The starting design is a 75-residue helical minibinder that lies across strands and short helices of a bacterial pyridoxamine 5'-phosphate oxidase N-terminal domain-containing protein. All structures and outcomes here are computed, and none was measured.

Target sequence: MNNTLEFLKESGTFYLATTEGNQPRVRPFAAVFEYEGKLYIVTDNTKKCFKQMVENPKVEISCMNKKGQWIRVTGEVANDDRREVKEFALESNPFLKSGHNVDDGVFAVLYFTKGTSTIYSYTDEPETFSL

Starting binder: SKSYEEQVRILERMAADAKKDPAVKAGMERVLGNGKDLSQQAEIIRQARRAVDAGDNETARRLLGSLNVDALFNQ

This is the structural model for those sequences.
């Protein structure tokens, strides 16, 4: 968990894959945090990616860091409606406060219910972690 | 999706907060940096504001695109 979270935070932008029927869909994401030992991502409940994740919770994240390492995070996600988690999201990623608040009816957080992450490099064997 | 006016408004708030809060500054430089520091980003945001106010959507799109805003707005 800690290595996965740190990799995603250090990379800044990461890419989240969802499905729409049989079609893969991919877009950039920026914010991650850990709450109650789970990895969380941030979006709006009005976005197509949110609706796609509700319909099919299977997702994958990938990004590359500045050292030429890359990560693949594969798992399933669930929406978390709790106010205190959304408050923690803004505390953890304060740059989000300019465009979000916990009472706007739109701000959404999702967490990985299960999954794995693997960090790859050119030189070493991949390292795999449980979420 | 957010209009250019909404995107600029959010970025202006974020840049203002970044002057007062190092955690916001670090987040902006991490997510939107693309090699640019906060001062460089703030100048682009000011130019984008002028383009939006003038109704110049092509210029607004180009300026905002240079800030890697998709991770924030085009999920």
């Amino acid at each position: 968990m800690n290595n996965t979270l740190e990799f995603l935070k250090e990379s800044g932008t990461f890419y989240l894959a969802t499905t729409e029927g049989n079609q893969p869909r991919v877009r950039p994401f920026a914010a991650v945090f850990e709450y109650e030992g789970k990895l969380y991502i941030v979006t709006d409940n009005t976005k197509k990616c949110f609706k796609q994740m509700v319909e099919n919770p299977k997702v994958e994240i990938s990004c590359m860091n500045k050292k030429g390492q890359w990560i693949r995070v594969t798992g399933e996600v669930a929406n978390d409606d709790r106010r205190e988690v959304k408050e923690f999201a803004l505390e953890s990623n304060p740059f989000l406060k300019s465009g979000h608040n916990v009472d706007d009816g739109v701000f959404a957080v999702l967490y990985f219910t299960k999954g794995t992450s693997t960090i790859y490099s050119y030189t070493d064997e991949p390292e795999t972690f449980s979420l | 999706s957010k209009s250019y006016e909404e995107q600029v408004r959010i970025l202006e708030r974020m840049a203002a907060d970044a002057k007062k809060d190092p955690a916001v500054k670090a987040g902006m430089e991490r997510v939107l940096g693309n090699g640019k520091d906060l001062s460089q980003q703030a100048e682009i945001i000011r130019q984008a504001r002028r383009a939006v106010d003038a109704g110049d959507n092509e210029t607004a799109r180009r300026l905002l695109g240079s800030l890697n805003v998709d991770a924030l707005f085009n999920q």

The binder's first helix meets target Ser98 and Gly99, while binder Met14, Val24, Val31 and Leu72 gather around target Phe95. The binder's C-terminal end reaches target Arg27, Phe29, Thr43 and Lys47. Each round changes the parent sequence, meaning the best binder so far.

Round 1 tries Gly27→Val in helix 2, where the glycine grazes target Phe95. Does this weaken the interaction?

Prediction: Yes, severely, and no reliable pose emerges. Glycine may leave room for the target's ring that a branched side chain would take away.

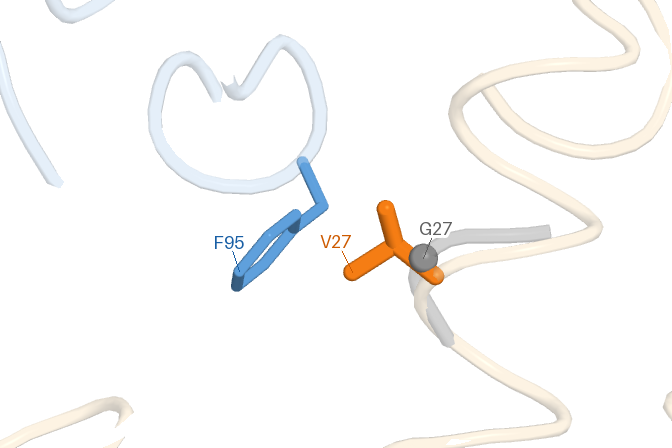
Gly27→Val near target Phe95, with the old side chain gray, the new one orange and target residues blue. Throughout, dashed lines are the polar contacts of just the one model drawn; a bond that most other predictions lack is treated as absent in the text.

Round 2 makes Arg30→Trp in helix 2, replacing a hydrogen bond partner of the target's Lys9 backbone. Should we consider this a downgrade?

Prediction: Yes, a large one, with no dependable placement. A rigid indole probably cannot reach that backbone as the long, flexible arginine does.

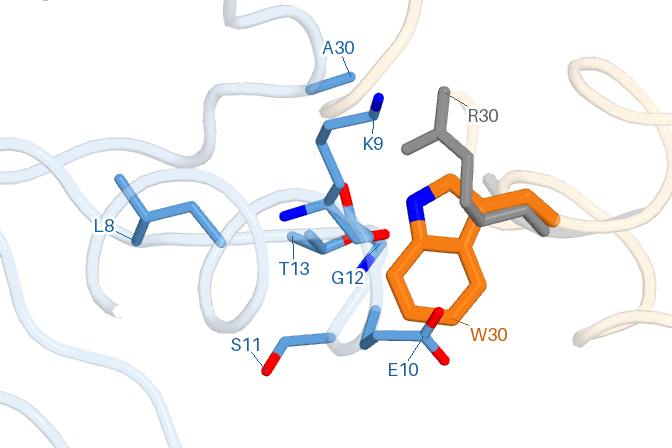
Arg30→Trp beside target Lys9, Gly12 and Thr13.

Round 3 tests Lys2→Leu in the N-terminal loop, where the lysine brushes target Asp44. Would you expect this to help engagement?

Prediction: No, it should hinder it. The binder adopts a different pose, with Leu2 only skimming target Asp44, Lys47, Gly99 and His100. Losing a positive charge near the aspartate may be the cost.

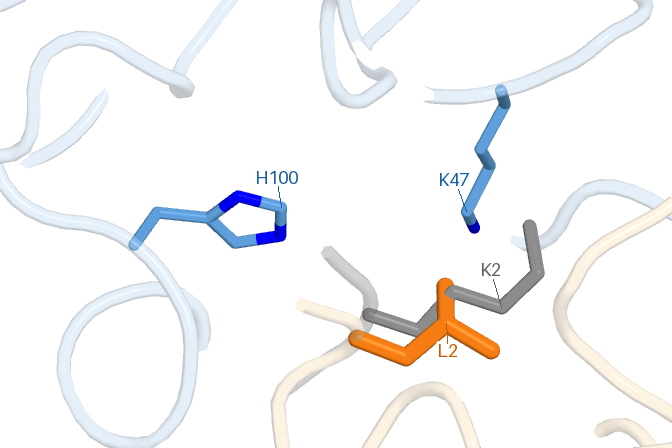
Lys2→Leu with target Lys47 and His100.

Round 4 introduces Glu58→Ala in helix 4, at a position with no lasting target contact. Does stronger binding result?

Prediction: Yes, modelled binding strengthens, and this becomes the parent sequence. Ala58 makes no lasting contact either, so the interface offers no explanation, though alanine does favor helices.

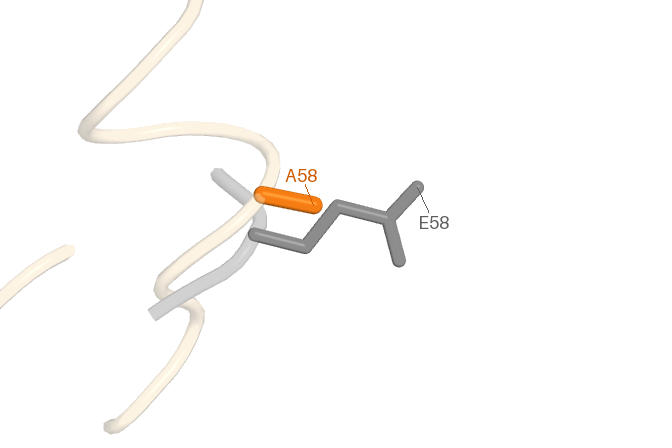
Glu58→Ala, with no target residue close enough to draw.

Round 5 combines Lys36→Leu in a loop, Ser39→Ala in helix 3 and Thr59→Glu in helix 4. None of the old residues steadily touches the target. Does the interaction weaken?

Prediction: No, it is expected to tighten, and all three changes carry forward. The new residues also lack steady contacts. The benefit may lie in the binder's fold and cannot be assigned to one change.

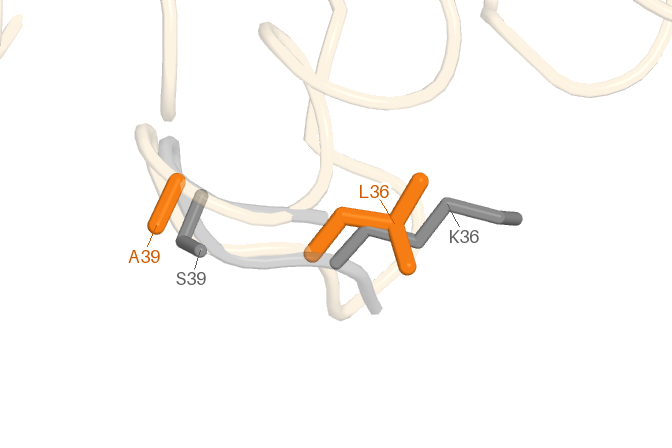
Lys36→Leu and Ser39→Ala, with no target residue in range.

Round 6 applies Lys2→Leu to the updated parent sequence, whose lysine still brushes target Asp44. Is this variant a downgrade?

Prediction: Yes, a steep one, without a credible pose. Leucine has now lost on two backgrounds, suggesting that the lysine matters more than its light contact implies.

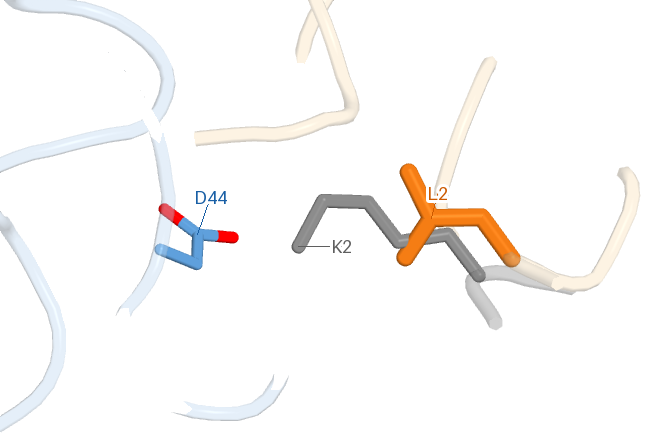
Lys2→Leu near target Asp44.

Round 7 brings Asp21→Glu, Val24→Gly, Asn68→Ile and Ala71→Val. Loop residues Asp21 and Asn68 graze target Pro94 and Thr13, respectively. Val24 rests on target Pro94 and Phe95, and Ala71 on target Pro28, Phe29 and Ala30. Should these changes help engagement?

Prediction: No, they should greatly hinder it, and the pose becomes uncertain. Glycine strips away a nonpolar side chain, while valine may crowd the snug site at position 71. Neither effect is isolated.

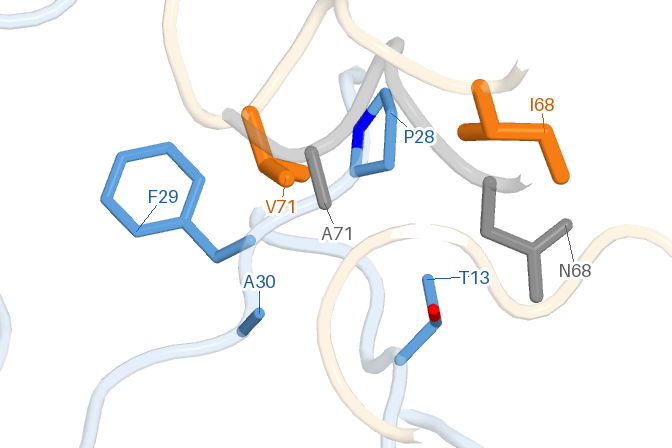
Ala71→Val and Asn68→Ile with target Thr13, Pro28, Phe29 and Ala30.

Round 8 joins Lys2→Leu with Arg13→Lys and Ala15→Val in helix 1. Lys2 lies by target Asp44, Arg13 leans on target Ser98 and hydrogen-bonds to its backbone, and Ala15 has no steady contact. Does binding strengthen?

Prediction: No, computed binding falls sharply, with no trustworthy pose. Leu2 did this alone, so we learn little about its companions.

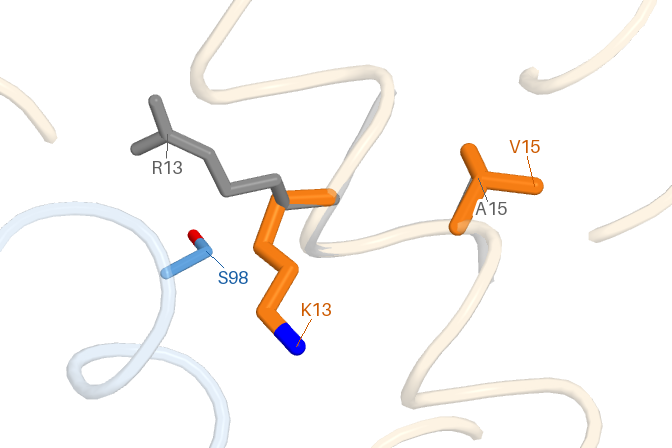
Arg13→Lys and Ala15→Val with target Ser98.

Round 9 tries Asp17→Pro, Ala23→Ser, Met28→Gln and Ala71→Gly. Asp17 and Met28 lightly touch target Ser98 and Phe95, respectively. Ala23 sits against target Pro94, and Ala71 against target Pro28 to Ala30. Does the interaction weaken?

Prediction: Yes, markedly, and the model finds no settled arrangement. Proline and glycine can destabilize helices, and the other two changes put polar groups beside nonpolar target residues. Any could contribute.

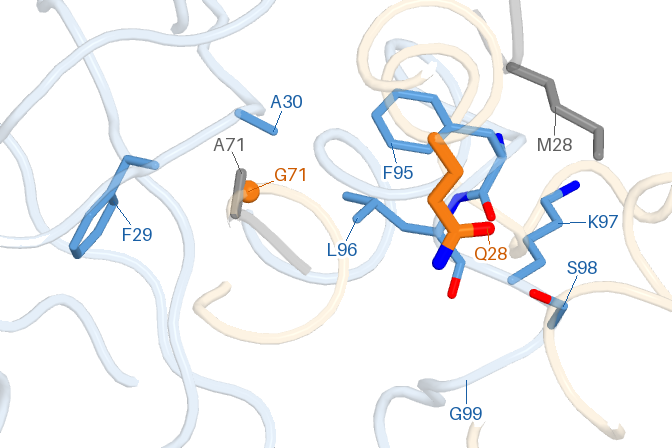
Ala71→Gly and Met28→Gln with target Phe29, Ala30 and Phe95.

Round 10 makes Ile10→Phe, Ala23→Val and Asp70→Glu. Ile10 nestles against target Ser98 and Gly99, its backbone hydrogen-bonded to that serine. Ala23 meets target Pro94, and Asp70 grazes target Pro28. Is this a downgrade?

Prediction: Yes, a major one, with no convincing pose. All three side chains grow, so crowding is plausible, though its source is unresolved.

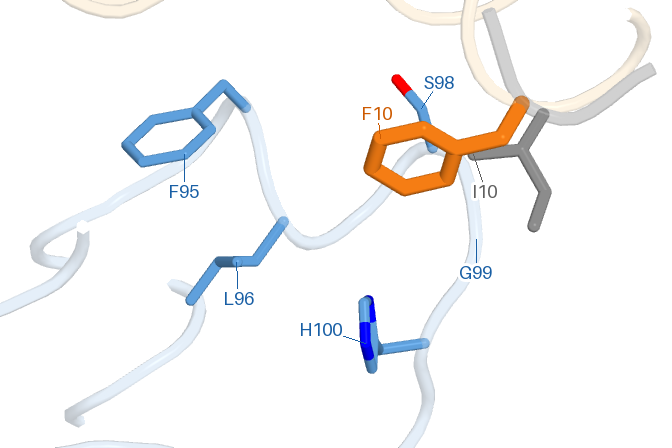
Ile10→Phe beside target Ser98, Gly99 and His100.

Round 11 tests Met14→Phe, Asp17→His and Asp70→Val. Met14 presses on target Phe95, while Asp17 and Asp70 just reach target Ser98 and Pro28, respectively. Would you expect better engagement?

Prediction: No, it should be much poorer, and the binder cannot be placed reliably. A stiff ring may fit less well than pliable methionine, although two acidic side chains also disappear.

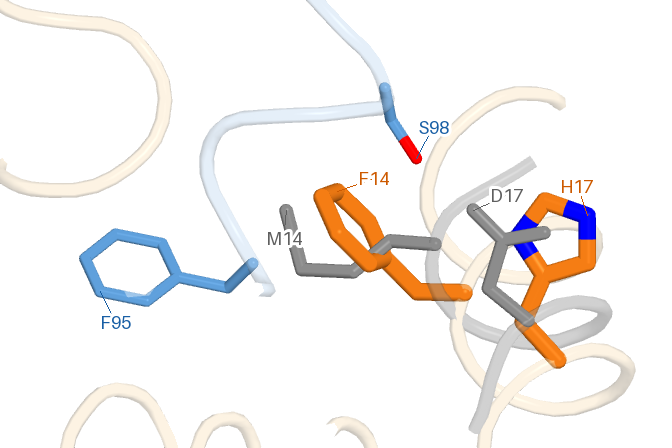
Met14→Phe and Asp17→His with target Phe95 and Ser98.

Round 12 combines Arg13→Ala, Ala23→Glu, Met28→Phe and Gln75→Ser. The first three old residues contact target Ser98, Pro94 and, faintly, Phe95. Terminal Gln75 lies against target Phe29 and Thr43, hydrogen-bonding to that threonine and the target's Val42 backbone. Does binding strengthen?

Prediction: No, modelled binding is far weaker, with no clear pose. Shortening positions 13 and 75 probably sacrifices contacts in two separate patches, and the other changes may add to the loss.

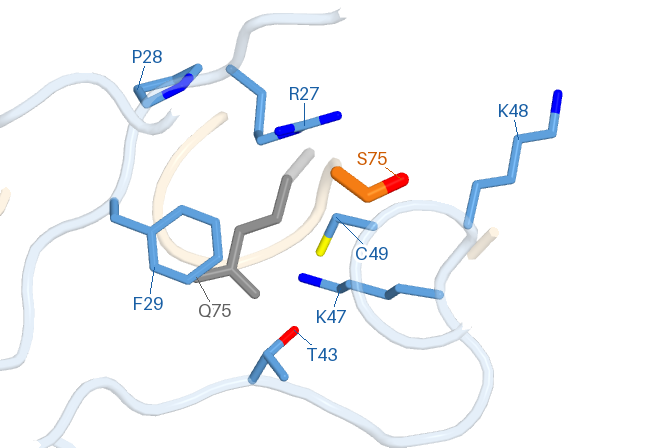
Gln75→Ser among target Arg27, Phe29, Thr43 and Lys47.

Round 13 introduces Lys2→Tyr, Ala23→Asn, Phe73→Met and Gln75→Met. Lys2 and Ala23 neighbor target Asp44 and Pro94, respectively, Phe73's backbone hydrogen-bonds to target Lys47, and Gln75 bonds to target Val42 and Thr43. Does the interaction weaken?

Prediction: Yes, greatly, and no dependable pose remains. Methionine cannot reproduce glutamine's side-chain hydrogen bonds, but losing Lys2 is another suspect.

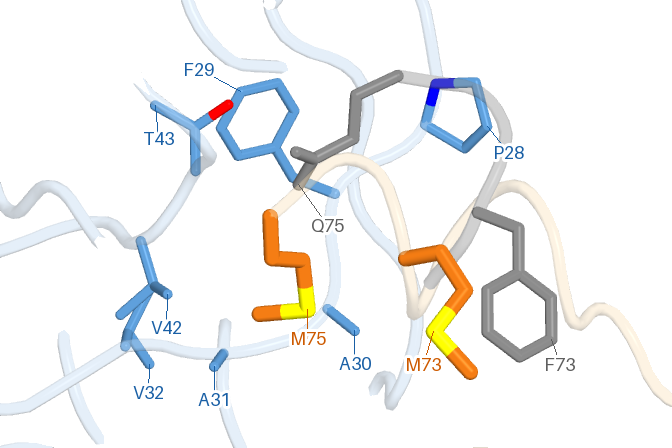
Gln75→Met and Phe73→Met with target Phe29, Val42 and Thr43.

Round 14 brings Arg13→Lys, Lys19→Glu, Asn68→Gly and Gln75→His. Arg13 bonds to the target's Ser98 backbone, Lys19 has no steady contact, Asn68 brushes target Thr13, and Gln75 engages target Phe29, Val42 and Thr43. Should we call this a downgrade?

Prediction: No, an upgrade, and all four changes enter the parent sequence. His75 keeps the Phe29 contact and Thr43 hydrogen bond, loses the Val42 bond, and adds packing against target Lys47 and a bond from its own backbone to target Arg27. Lys13 still leans on target Ser98, without the hydrogen bond, while Glu19 and Gly68 make no steady contact. Histidine's polar ring plausibly suits a site needing both packing and hydrogen bonding, but the credit belongs to the set.

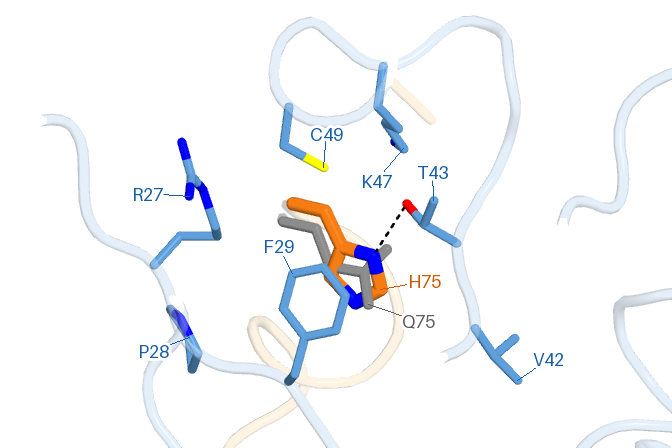
Gln75→His among target Arg27, Phe29, Thr43 and Lys47.

Round 15 tries Ser1→Arg, Lys2→Leu, Lys13→Arg and His75→Asn. Ser1 has no steady contact, Lys2 grazes target Asp44, Lys13 rests on target Ser98, and His75 engages target Arg27, Phe29, Thr43 and Lys47. Should engagement improve?

Prediction: No, it should suffer badly, and the pose shifts. Arg13 regains the bond to the target's Ser98 backbone, but Arg1 and Leu2 hold no contact and Asn75 only skims target Arg27 and Lys47. Asparagine may be too small here, and Leu2 is already suspect.

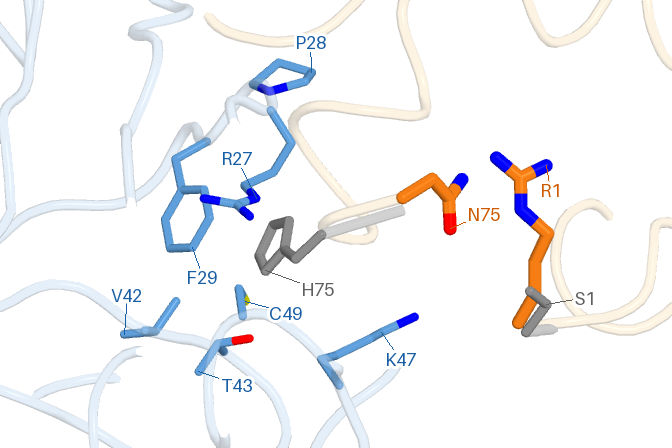
His75→Asn and Ser1→Arg, with target Arg27, Phe29, Thr43 and Lys47.

Round 16 makes Lys13→Arg, Asn57→Thr, Asp70→Glu and His75→Asn. Lys13 meets target Ser98, Asn57 has no steady contact, Asp70 grazes target Pro28, and His75 bonds to target Arg27 and Thr43. Does binding strengthen?

Prediction: No, computed binding weakens. Arg13 recovers its hydrogen bond, and contacts at positions 57 and 70 are unchanged, but Asn75 retains only target Lys47. The lost terminal contacts likely outweigh the regained bond.

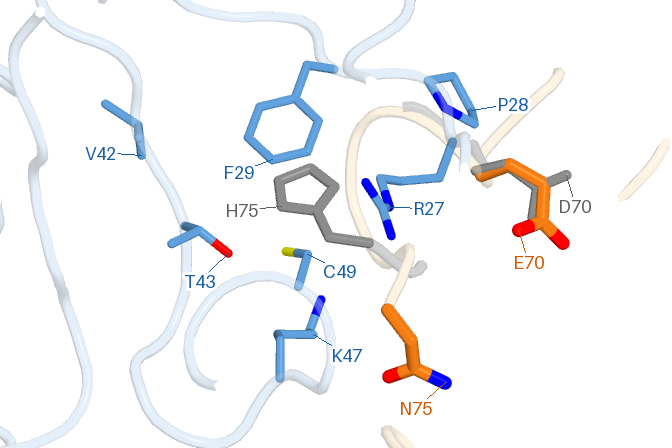
His75→Asn and Asp70→Glu with target Pro28, Phe29, Thr43 and Lys47.

Round 17 tests Ile10→Val, Ala23→Asp, Asp70→Tyr and Leu72→Phe. Ile10 contacts target Ser98 and Gly99, Ala23 target Pro94, and Leu72 target Phe95, while Asp70 brushes target Pro28. Does the interaction weaken?

Prediction: Yes, substantially. Yet each new residue keeps the same partners, and His75 even gains packing against target Cys49. The contacts do not explain this loss.

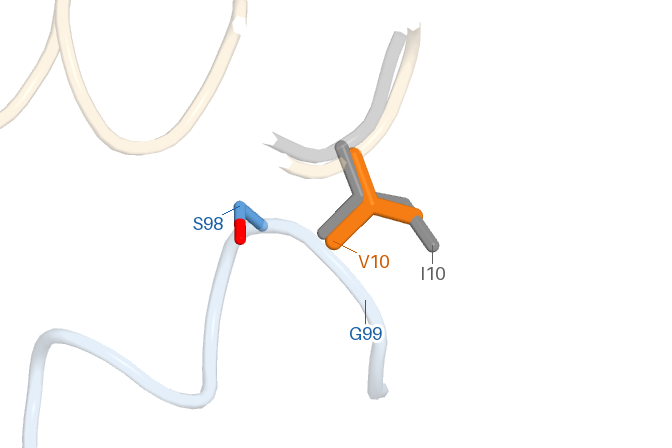
Ile10→Val beside target Ser98 and Gly99.

Round 18 applies Asp21→Asn in the loop after helix 1, where the aspartate grazes target Pro94. Is this a downgrade?

Prediction: Yes, a downgrade. Asn21 has no steady contact, and the distant bond between His75's backbone and target Arg27 disappears. Aspartate often caps the start of a helix, so its charge may help position helix 2.

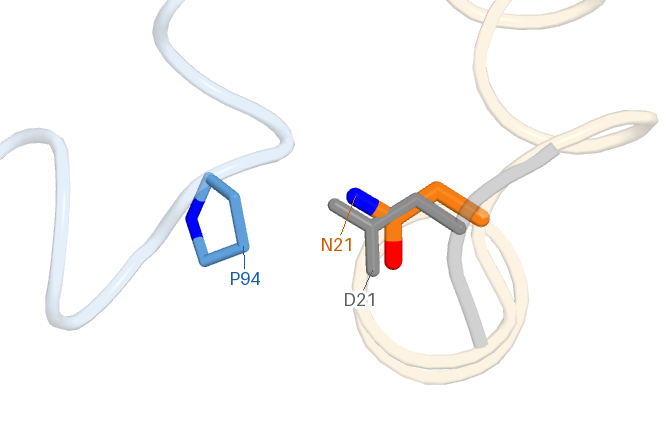
Asp21→Asn near target Pro94.

The best design is the parent sequence from round 14, carrying Arg13→Lys, Lys19→Glu, Lys36→Leu, Ser39→Ala, Glu58→Ala, Thr59→Glu, Asn68→Gly and Gln75→His. It is predicted to bind far better than the start, with a confidently modelled interface.

Final binder: SKSYEEQVRILEKMAADAEKDPAVKAGMERVLGNGLDLAQQAEIIRQARRAVDAGDNAEARRLLGSLGVDALFNH

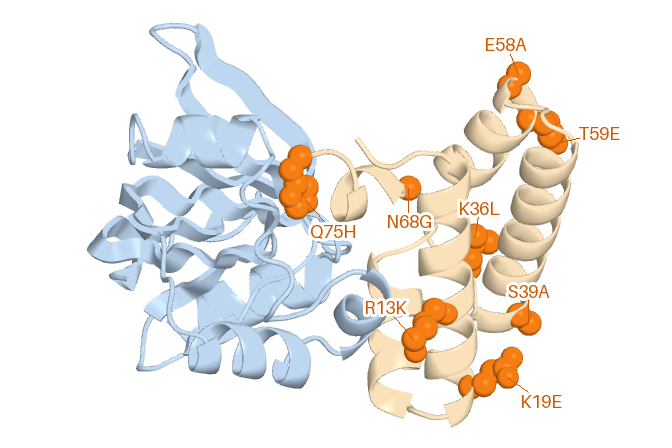
The whole final complex, with the target pale blue, the binder pale orange and side chains that differ from the start as orange spheres.

For this target, the predictions favor a close nonpolar fit around its Pro94 and Phe95, supplied by binder Met14, Ala23, Val24, Val31 and Leu72, with glycine at position 27. They also favor binder Ile10 and a long basic residue at position 13 against target Ser98, Arg30 reaching the target's Lys9 backbone, and small Ala71 against target Pro28 and Phe29. At the C-terminus, Phe73's backbone bonds to target Lys47, and the preferred residue at position 75 both packs and hydrogen-bonds, as histidine does around target Phe29 and Thr43.

The clearest changes to avoid, each tested alone, are Gly27→Val, Arg30→Trp, Lys2→Leu and Asp21→Asn. Larger side chains in the nonpolar patch and shorter ones at position 75 also fare poorly, though only in combinations. Away from the interface, the predictions favor Ala58 and the trio of Leu36, Ala39 and Glu59, perhaps because they support the fold that presents these contacts.